Student: What is the target?

Tutor: A DUF4830 domain-containing protein from Bacillales. The site combines a sheet with neighbouring helices and a loop.

Student: The target sequence is MRSKGIYFISLILLLVACSAQENEQHNKYLSEYGWHAKKLLAKETFVLKMPEELLVNYEANALFFFREYEGEEVTQFLYLLKERDTERERLKAVIYECNGEIIGGHGILPNWIPGIFRLEDKERLQEDKKI

The starting binder, a nanobody, is QVQLVESGGGLVQAGGSLRLSCGASGTISSSDLVGWYRQASGKQRELVASILGLVLRGYADSVKGRFTISRDNAKNTVYLQMNSLKPEDTAVYYCKAERATLDGTSDYWGQGTQVTVSS

Predicted starting complex, target first:
Amino acid sequence: MRSKGIYFISLILLLVACSAQENEQHNKYLSEYGWHAKKLLAKETFVLKMPEELLVNYEANALFFFREYEGEEVTQFLYLLKERDTERERLKAVIYECNGEIIGGHGILPNWIPGIFRLEDKERLQEDKKI
Amino acid sequence: QVQLVESGGGLVQAGGSLRLSCGASGTISSSDLVGWYRQASGKQRELVASILGLVLRGYADSVKGRFTISRDNAKNTVYLQMNSLKPEDTAVYYCKAERATLDGTSDYWGQGTQVTVSS
């Protein structure tokens, strides 16, 4: 076995294994609320520093974890969901991680502004005929 | 190090639209908090809209439903689309970028662009 070839193959396998573990973890998290990811659209890492106006908008939708993680480095994962709204446009979900652990998430309705919803709200959205 | 330049201001009739641009000489990334502020004559500067990360957007109550903040990473530019303009929207509009790291923050301001809405 050649050391450089094995080292390169092992690094690739480790990267693939980490990506698959993240996908499984996120799929499990979403499925607990009845959502199913179709595709990861984007991911972004930043220091969570939100002005009060931003925080209040998300807290009005019962998303309180942002204030708890103020000043922490977070990673945002944007997913296209298999589920669609009443106009057949796919929904999106956002998962937030800090130090590799899921700290929260929310959904996005494509035709509403702001369109933010709690992942727990699938049944309510169906009753309200938004999905 | 980062220089911000606003453009797209001007005179417009009530009910009209303008699109402001905030361009940067250095890179603005989605990891930077970018905000649009405005200052009317004799008043304090107020936050109008902000964007952080992929999808975190916020608006002042006075502009919700009329103004939209967006980002084009390829052009290194943040936009403010202003629709249904009112005379009360008359102000100098400023772009601010806030770069936050675990060690602290750096703030960068543009010089401003005048928006005047006539009745």

Numbering each chain sequentially, how do they meet?

Tutor: The binder's CDR2 lies across target F46, Y58, Q76 and L78, CDR1 meets E44 and P51, and CDR3 reaches K49. All structures and binding effects here are computed, not measured.

Student: With that as the baseline, what does S50F/G58R/L102V do?

Tutor: The modelled interaction gets weaker. Binder F50 and R58 gain contact with target E53 and L54, while V102 has no steady partner. Binder framework residue L47 loses target P51 and E53, so the larger side chains may displace existing packing.

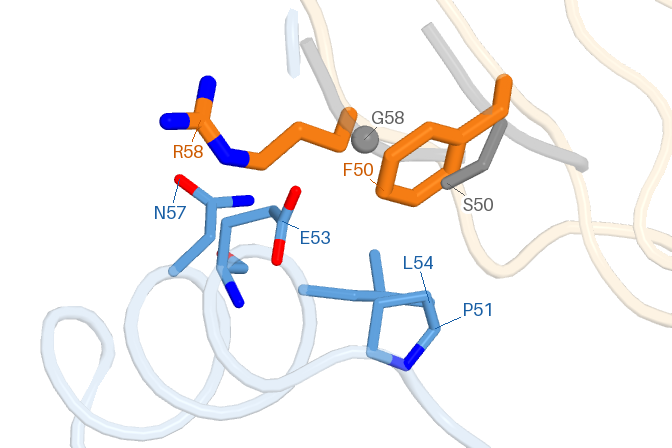
S50F and G58R beside target P51, E53, L54 and N57, with old side chains gray, new ones orange and target residues blue. These views use one predicted model apiece and draw its polar contacts as dashes; the text follows the consensus of the predictions, so the two can differ.

Student: And G58R alone?

Tutor: Again the modelled interaction weakens. Glycine only grazes the target, whereas arginine rests against its E53 and L54. Binder L47 again loses target P51 and E53, suggesting that an opposite charge nearby does not repay the crowding.

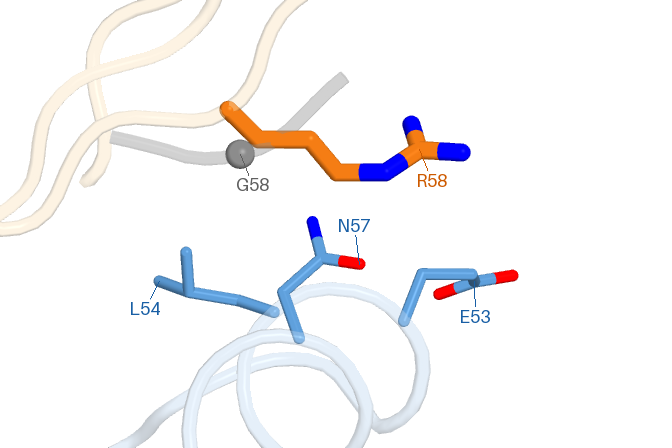
G58R near target E53, L54 and N57.

Student: What about V55T in CDR2?

Tutor: The modelled interaction gets stronger, making this the baseline. Threonine keeps valine's backbone hydrogen bond to target Y58 and its packing against L78, V94 and I108. It has nearly the same shape but carries a hydroxyl, and a new hydrogen bond to target Q76 probably explains the gain.

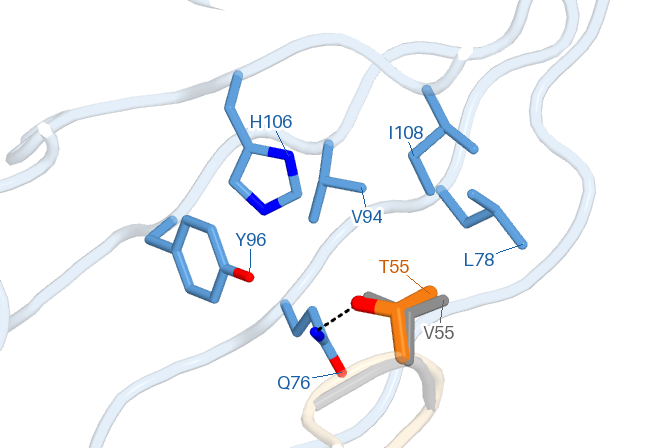
V55T among target Q76, L78, V94 and I108.

Student: How does S31R/G53N/R57L fare?

Tutor: It gives a much weaker modelled interaction. Binder R31 bonds to the backbone of target T45, N53 bonds to Q76, and L57 keeps the backbone bond to Y58. However, binder L54 loses target A42 and K43, and binder L47 loses P51. Filling the space beside the glycine may shift CDR2, though no mutation is isolated.

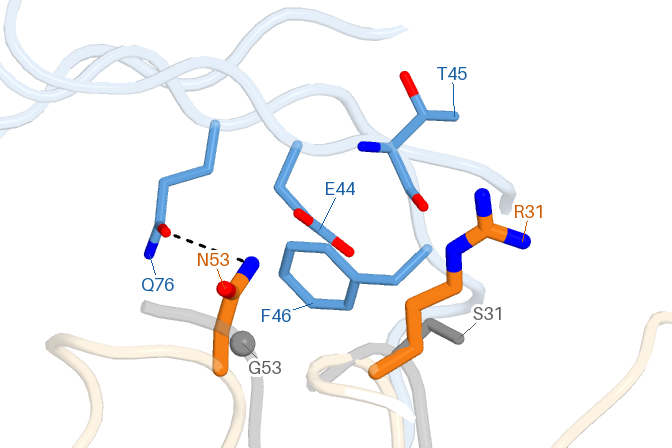
S31R and G53N with target E44, T45, F46 and Q76.

Student: What happens with the binder's L54F?

Tutor: The modelled interaction becomes weaker. Phenylalanine retains leucine's contacts with target A42, K43, E44 and Q76 and adds L78, so the contacts do not explain the decline. A rigid ring may simply fit less comfortably.

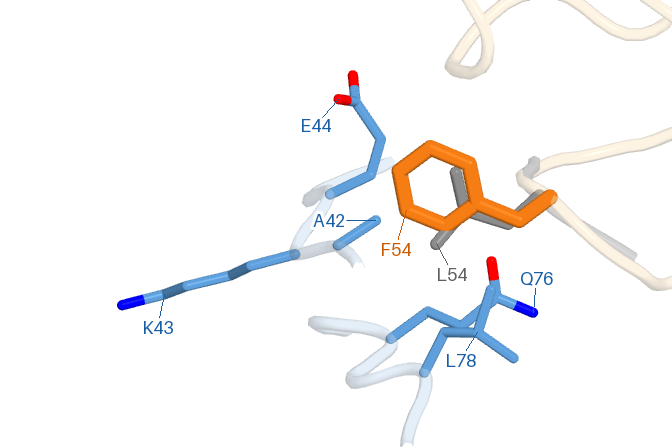
L54F against target A42, K43, E44, Q76 and L78.

Student: And L52W/T105Y?

Tutor: The modelled interaction is far weaker, with no reliable placement of the binder. In the baseline, binder L52 leans on target F46 and T105 hydrogen-bonds to K49. Tryptophan may be too bulky there, but the tyrosine could also contribute.

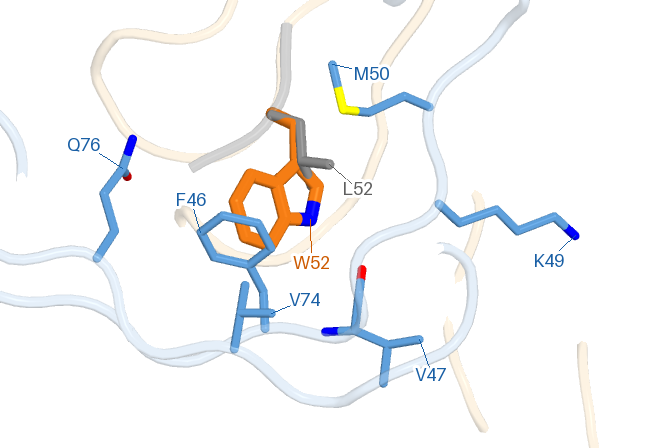
L52W laid onto the baseline pose near target F46, M50 and Q76.

Student: What does G58F/E98W do?

Tutor: It weakens the modelled interaction sharply. Binder F58 meets target L54 and N57, while W98 trades glutamate's salt bridge with K49 for contact with P51. Binder L47 loses P51, and T55 loses its backbone bond to Y58. The added greasy surface seems a poor exchange for these interactions.

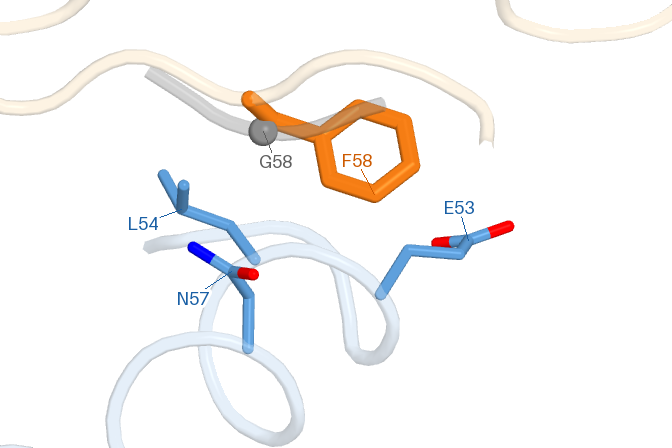
G58F beside target E53, L54 and N57.

Student: How about S31R/L52P/L102W?

Tutor: A large weakening of the modelled interaction follows, and the binding arrangement is uncertain. Baseline S31 and L52 both touch target F46, while binder L102 is peripheral. Proline restricts the backbone and could distort CDR2, although its effect cannot be separated from the others.

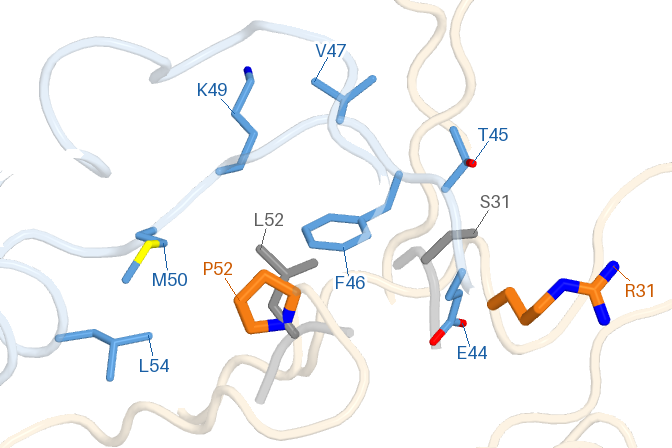
L52P and S31R around target E44, T45, F46 and M50.

Student: And G53E/Y59H?

Tutor: The modelled interaction gets much weaker, without a dependable pose. Binder Y59 only brushes target E53, and binder G53 sits by E44, F46 and Q76. Glutamate would bring bulk and a like charge close to target E44. That both variants replacing this glycine fare badly suggests space is tight.

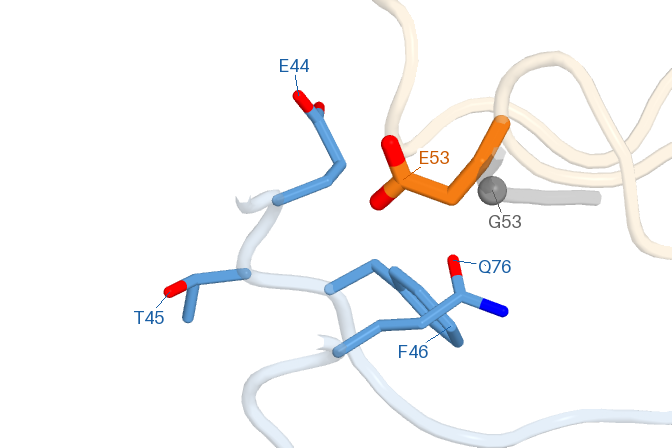
G53E laid onto the baseline pose beside target E44, F46 and Q76.

Student: What comes of L54Y/L56Y/Y59K in the binder?

Tutor: A far weaker modelled interaction, and no trustworthy complex. Baseline L54 lies along the target's sheet, Y59 is marginal, and L56 nestles among target F46, M50, Y58, F66 and Y96. Tyrosine's size and hydroxyl could be hard to accommodate in place of either leucine.

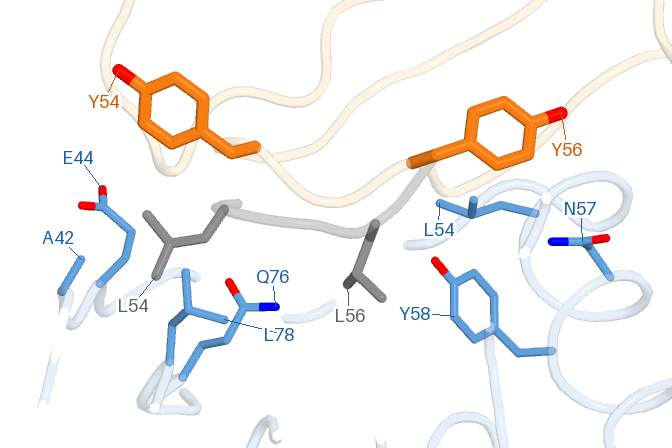
L54Y and L56Y laid onto the baseline pose near target E44, Y58, Q76 and L78.

Student: What about S50G/L54Y/T101V?

Tutor: This weakens the modelled interaction greatly. Binder positions 50 and 101 make only faint contact before and after. Binder Y54 keeps the backbone bond to target Q76 but loses packing against K43 and Q76. Together with L54F, this suggests leucine suits the spot better than a ring.

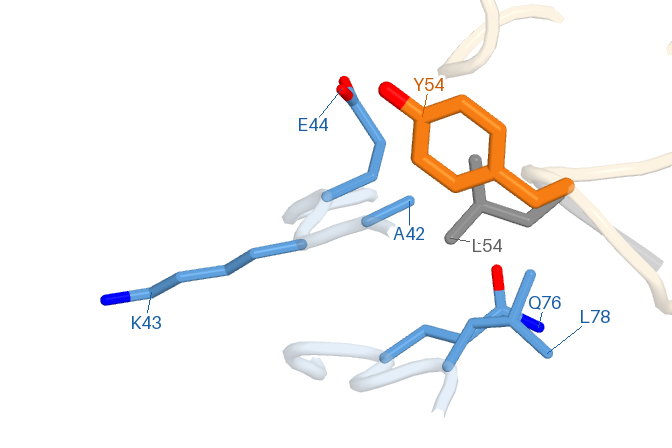
L54Y with target A42, K43, E44, Q76 and L78.

Student: And G58N/T101S?

Tutor: The modelled interaction comes out weaker. Binder S101 stays marginal, while N58 hydrogen-bonds to target E53 and touches target L54. Binder L47 loses target P51 and E53. Charged, aromatic and polar replacements for G58 all accompany loss of that P51 contact, which points to crowding.

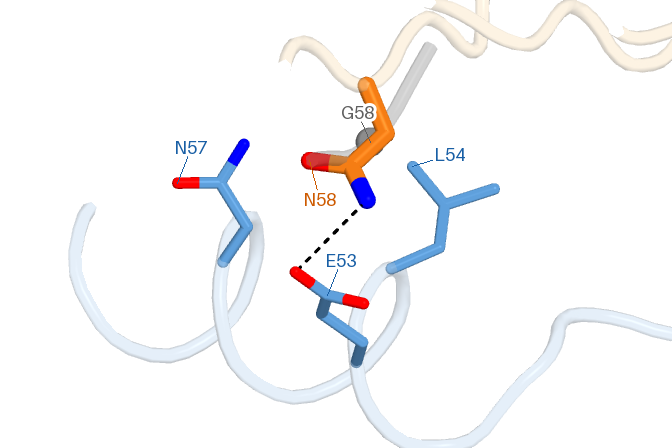
G58N next to target E53, L54 and N57.

Student: How does S31R/L52I do?

Tutor: It strengthens the modelled interaction and becomes the baseline. Binder R31 swaps serine's backbone bond with target E44 for one to the T45 backbone, and lies against E44 and F46. Binder I52 keeps F46, and L33 gains K49. Either mutation could be responsible, but the earlier declines with S31R may owe more to its companions.

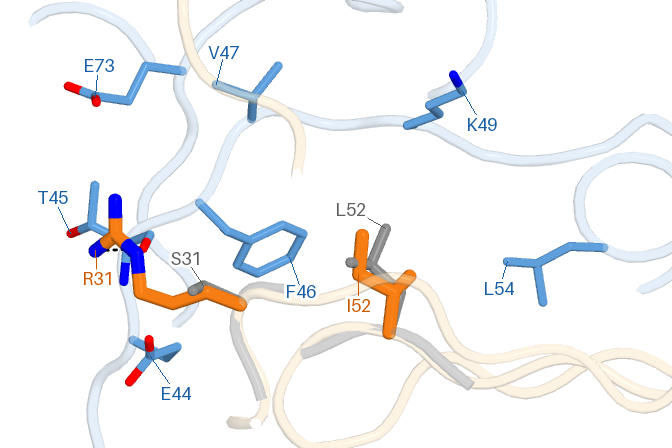
S31R and L52I near target E44, T45, F46 and K49.

Student: What about D32W/D103Y/T105S?

Tutor: The modelled interaction grows stronger, so these mutations join the baseline. Binder positions 32 and 103 have no lasting target contact before or after, and position 105 loses its faint touch on K49. The contacts leave the gain unexplained.

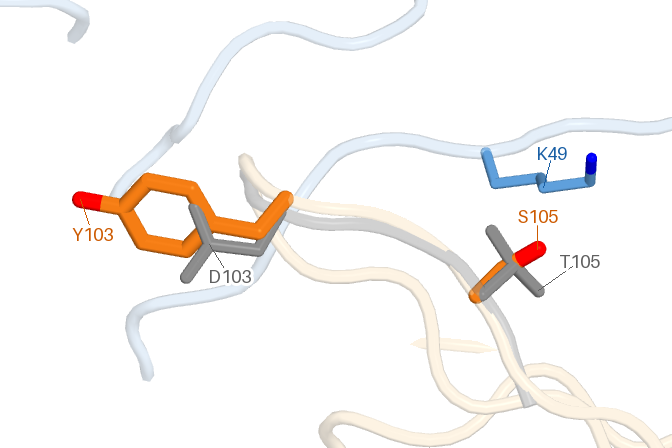
T105S and D103Y with target K49.

Student: And R31H/L33V/L56V?

Tutor: The modelled interaction gets much weaker, and the binder's placement is unreliable. Baseline R31 covers target E44 and F46, L33 touches P51, and L56 fills the hydrophobic cluster around F66. All the replacements are shorter and may leave gaps, though their effects are not separated.

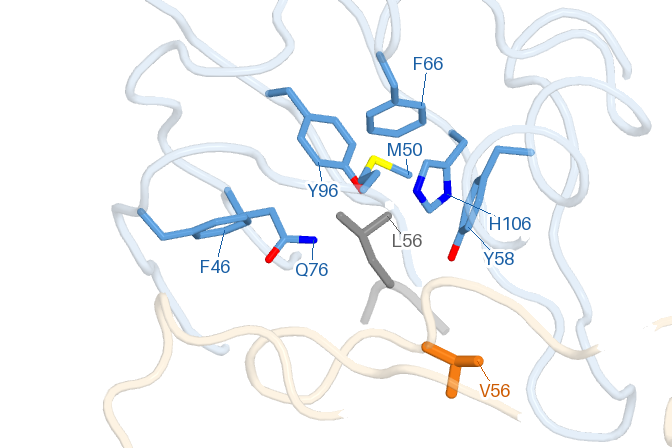
L56V laid onto the baseline pose among target F46, M50, Y58, F66 and Y96.

Student: Which design is best overall?

Tutor: The one carrying S31R/D32W/L52I/V55T/D103Y/T105S. Its modelled interaction is far stronger than the starting design's, with a confidently predicted interface. Its sequence is QVQLVESGGGLVQAGGSLRLSCGASGTISSRWLVGWYRQASGKQRELVASIIGLTLRGYADSVKGRFTISRDNAKNTVYLQMNSLKPEDTAVYYCKAERATLYGSSDYWGQGTQVTVSS

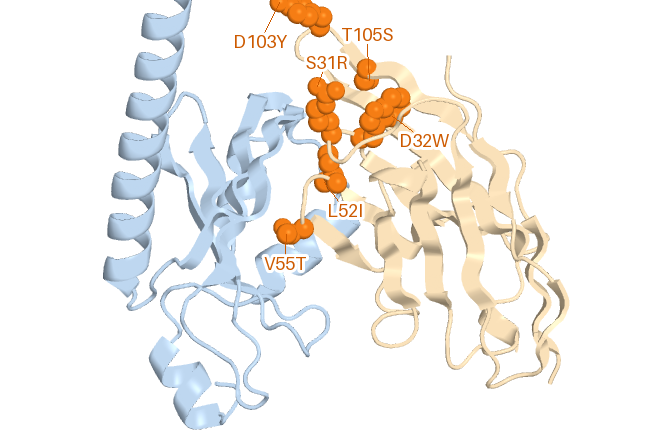
The final complex, with the target pale blue, the binder pale orange and side chains differing from the start as orange spheres.

Student: What does this target want from a binder?

Tutor: The predictions favor a closely fitted CDR2. That means isoleucine or leucine at binder position 52 against target F46, leucine at 54 along the sheet, and leucine at 56 in the hydrophobic cluster. Threonine at 55 has the clearest support, combining packing with a hydrogen bond to target Q76.

Around that core, they favor keeping binder R31 by target E44 and F46, binder L33 and L47 against P51, and binder E98 paired with K49. They favor glycine at binder positions 53 and 58, and disfavor rings at 54. Tryptophan or proline at 52 and resizing L56 also look risky, though these appear only in combinations. New contacts tend not to pay when they displace existing ones.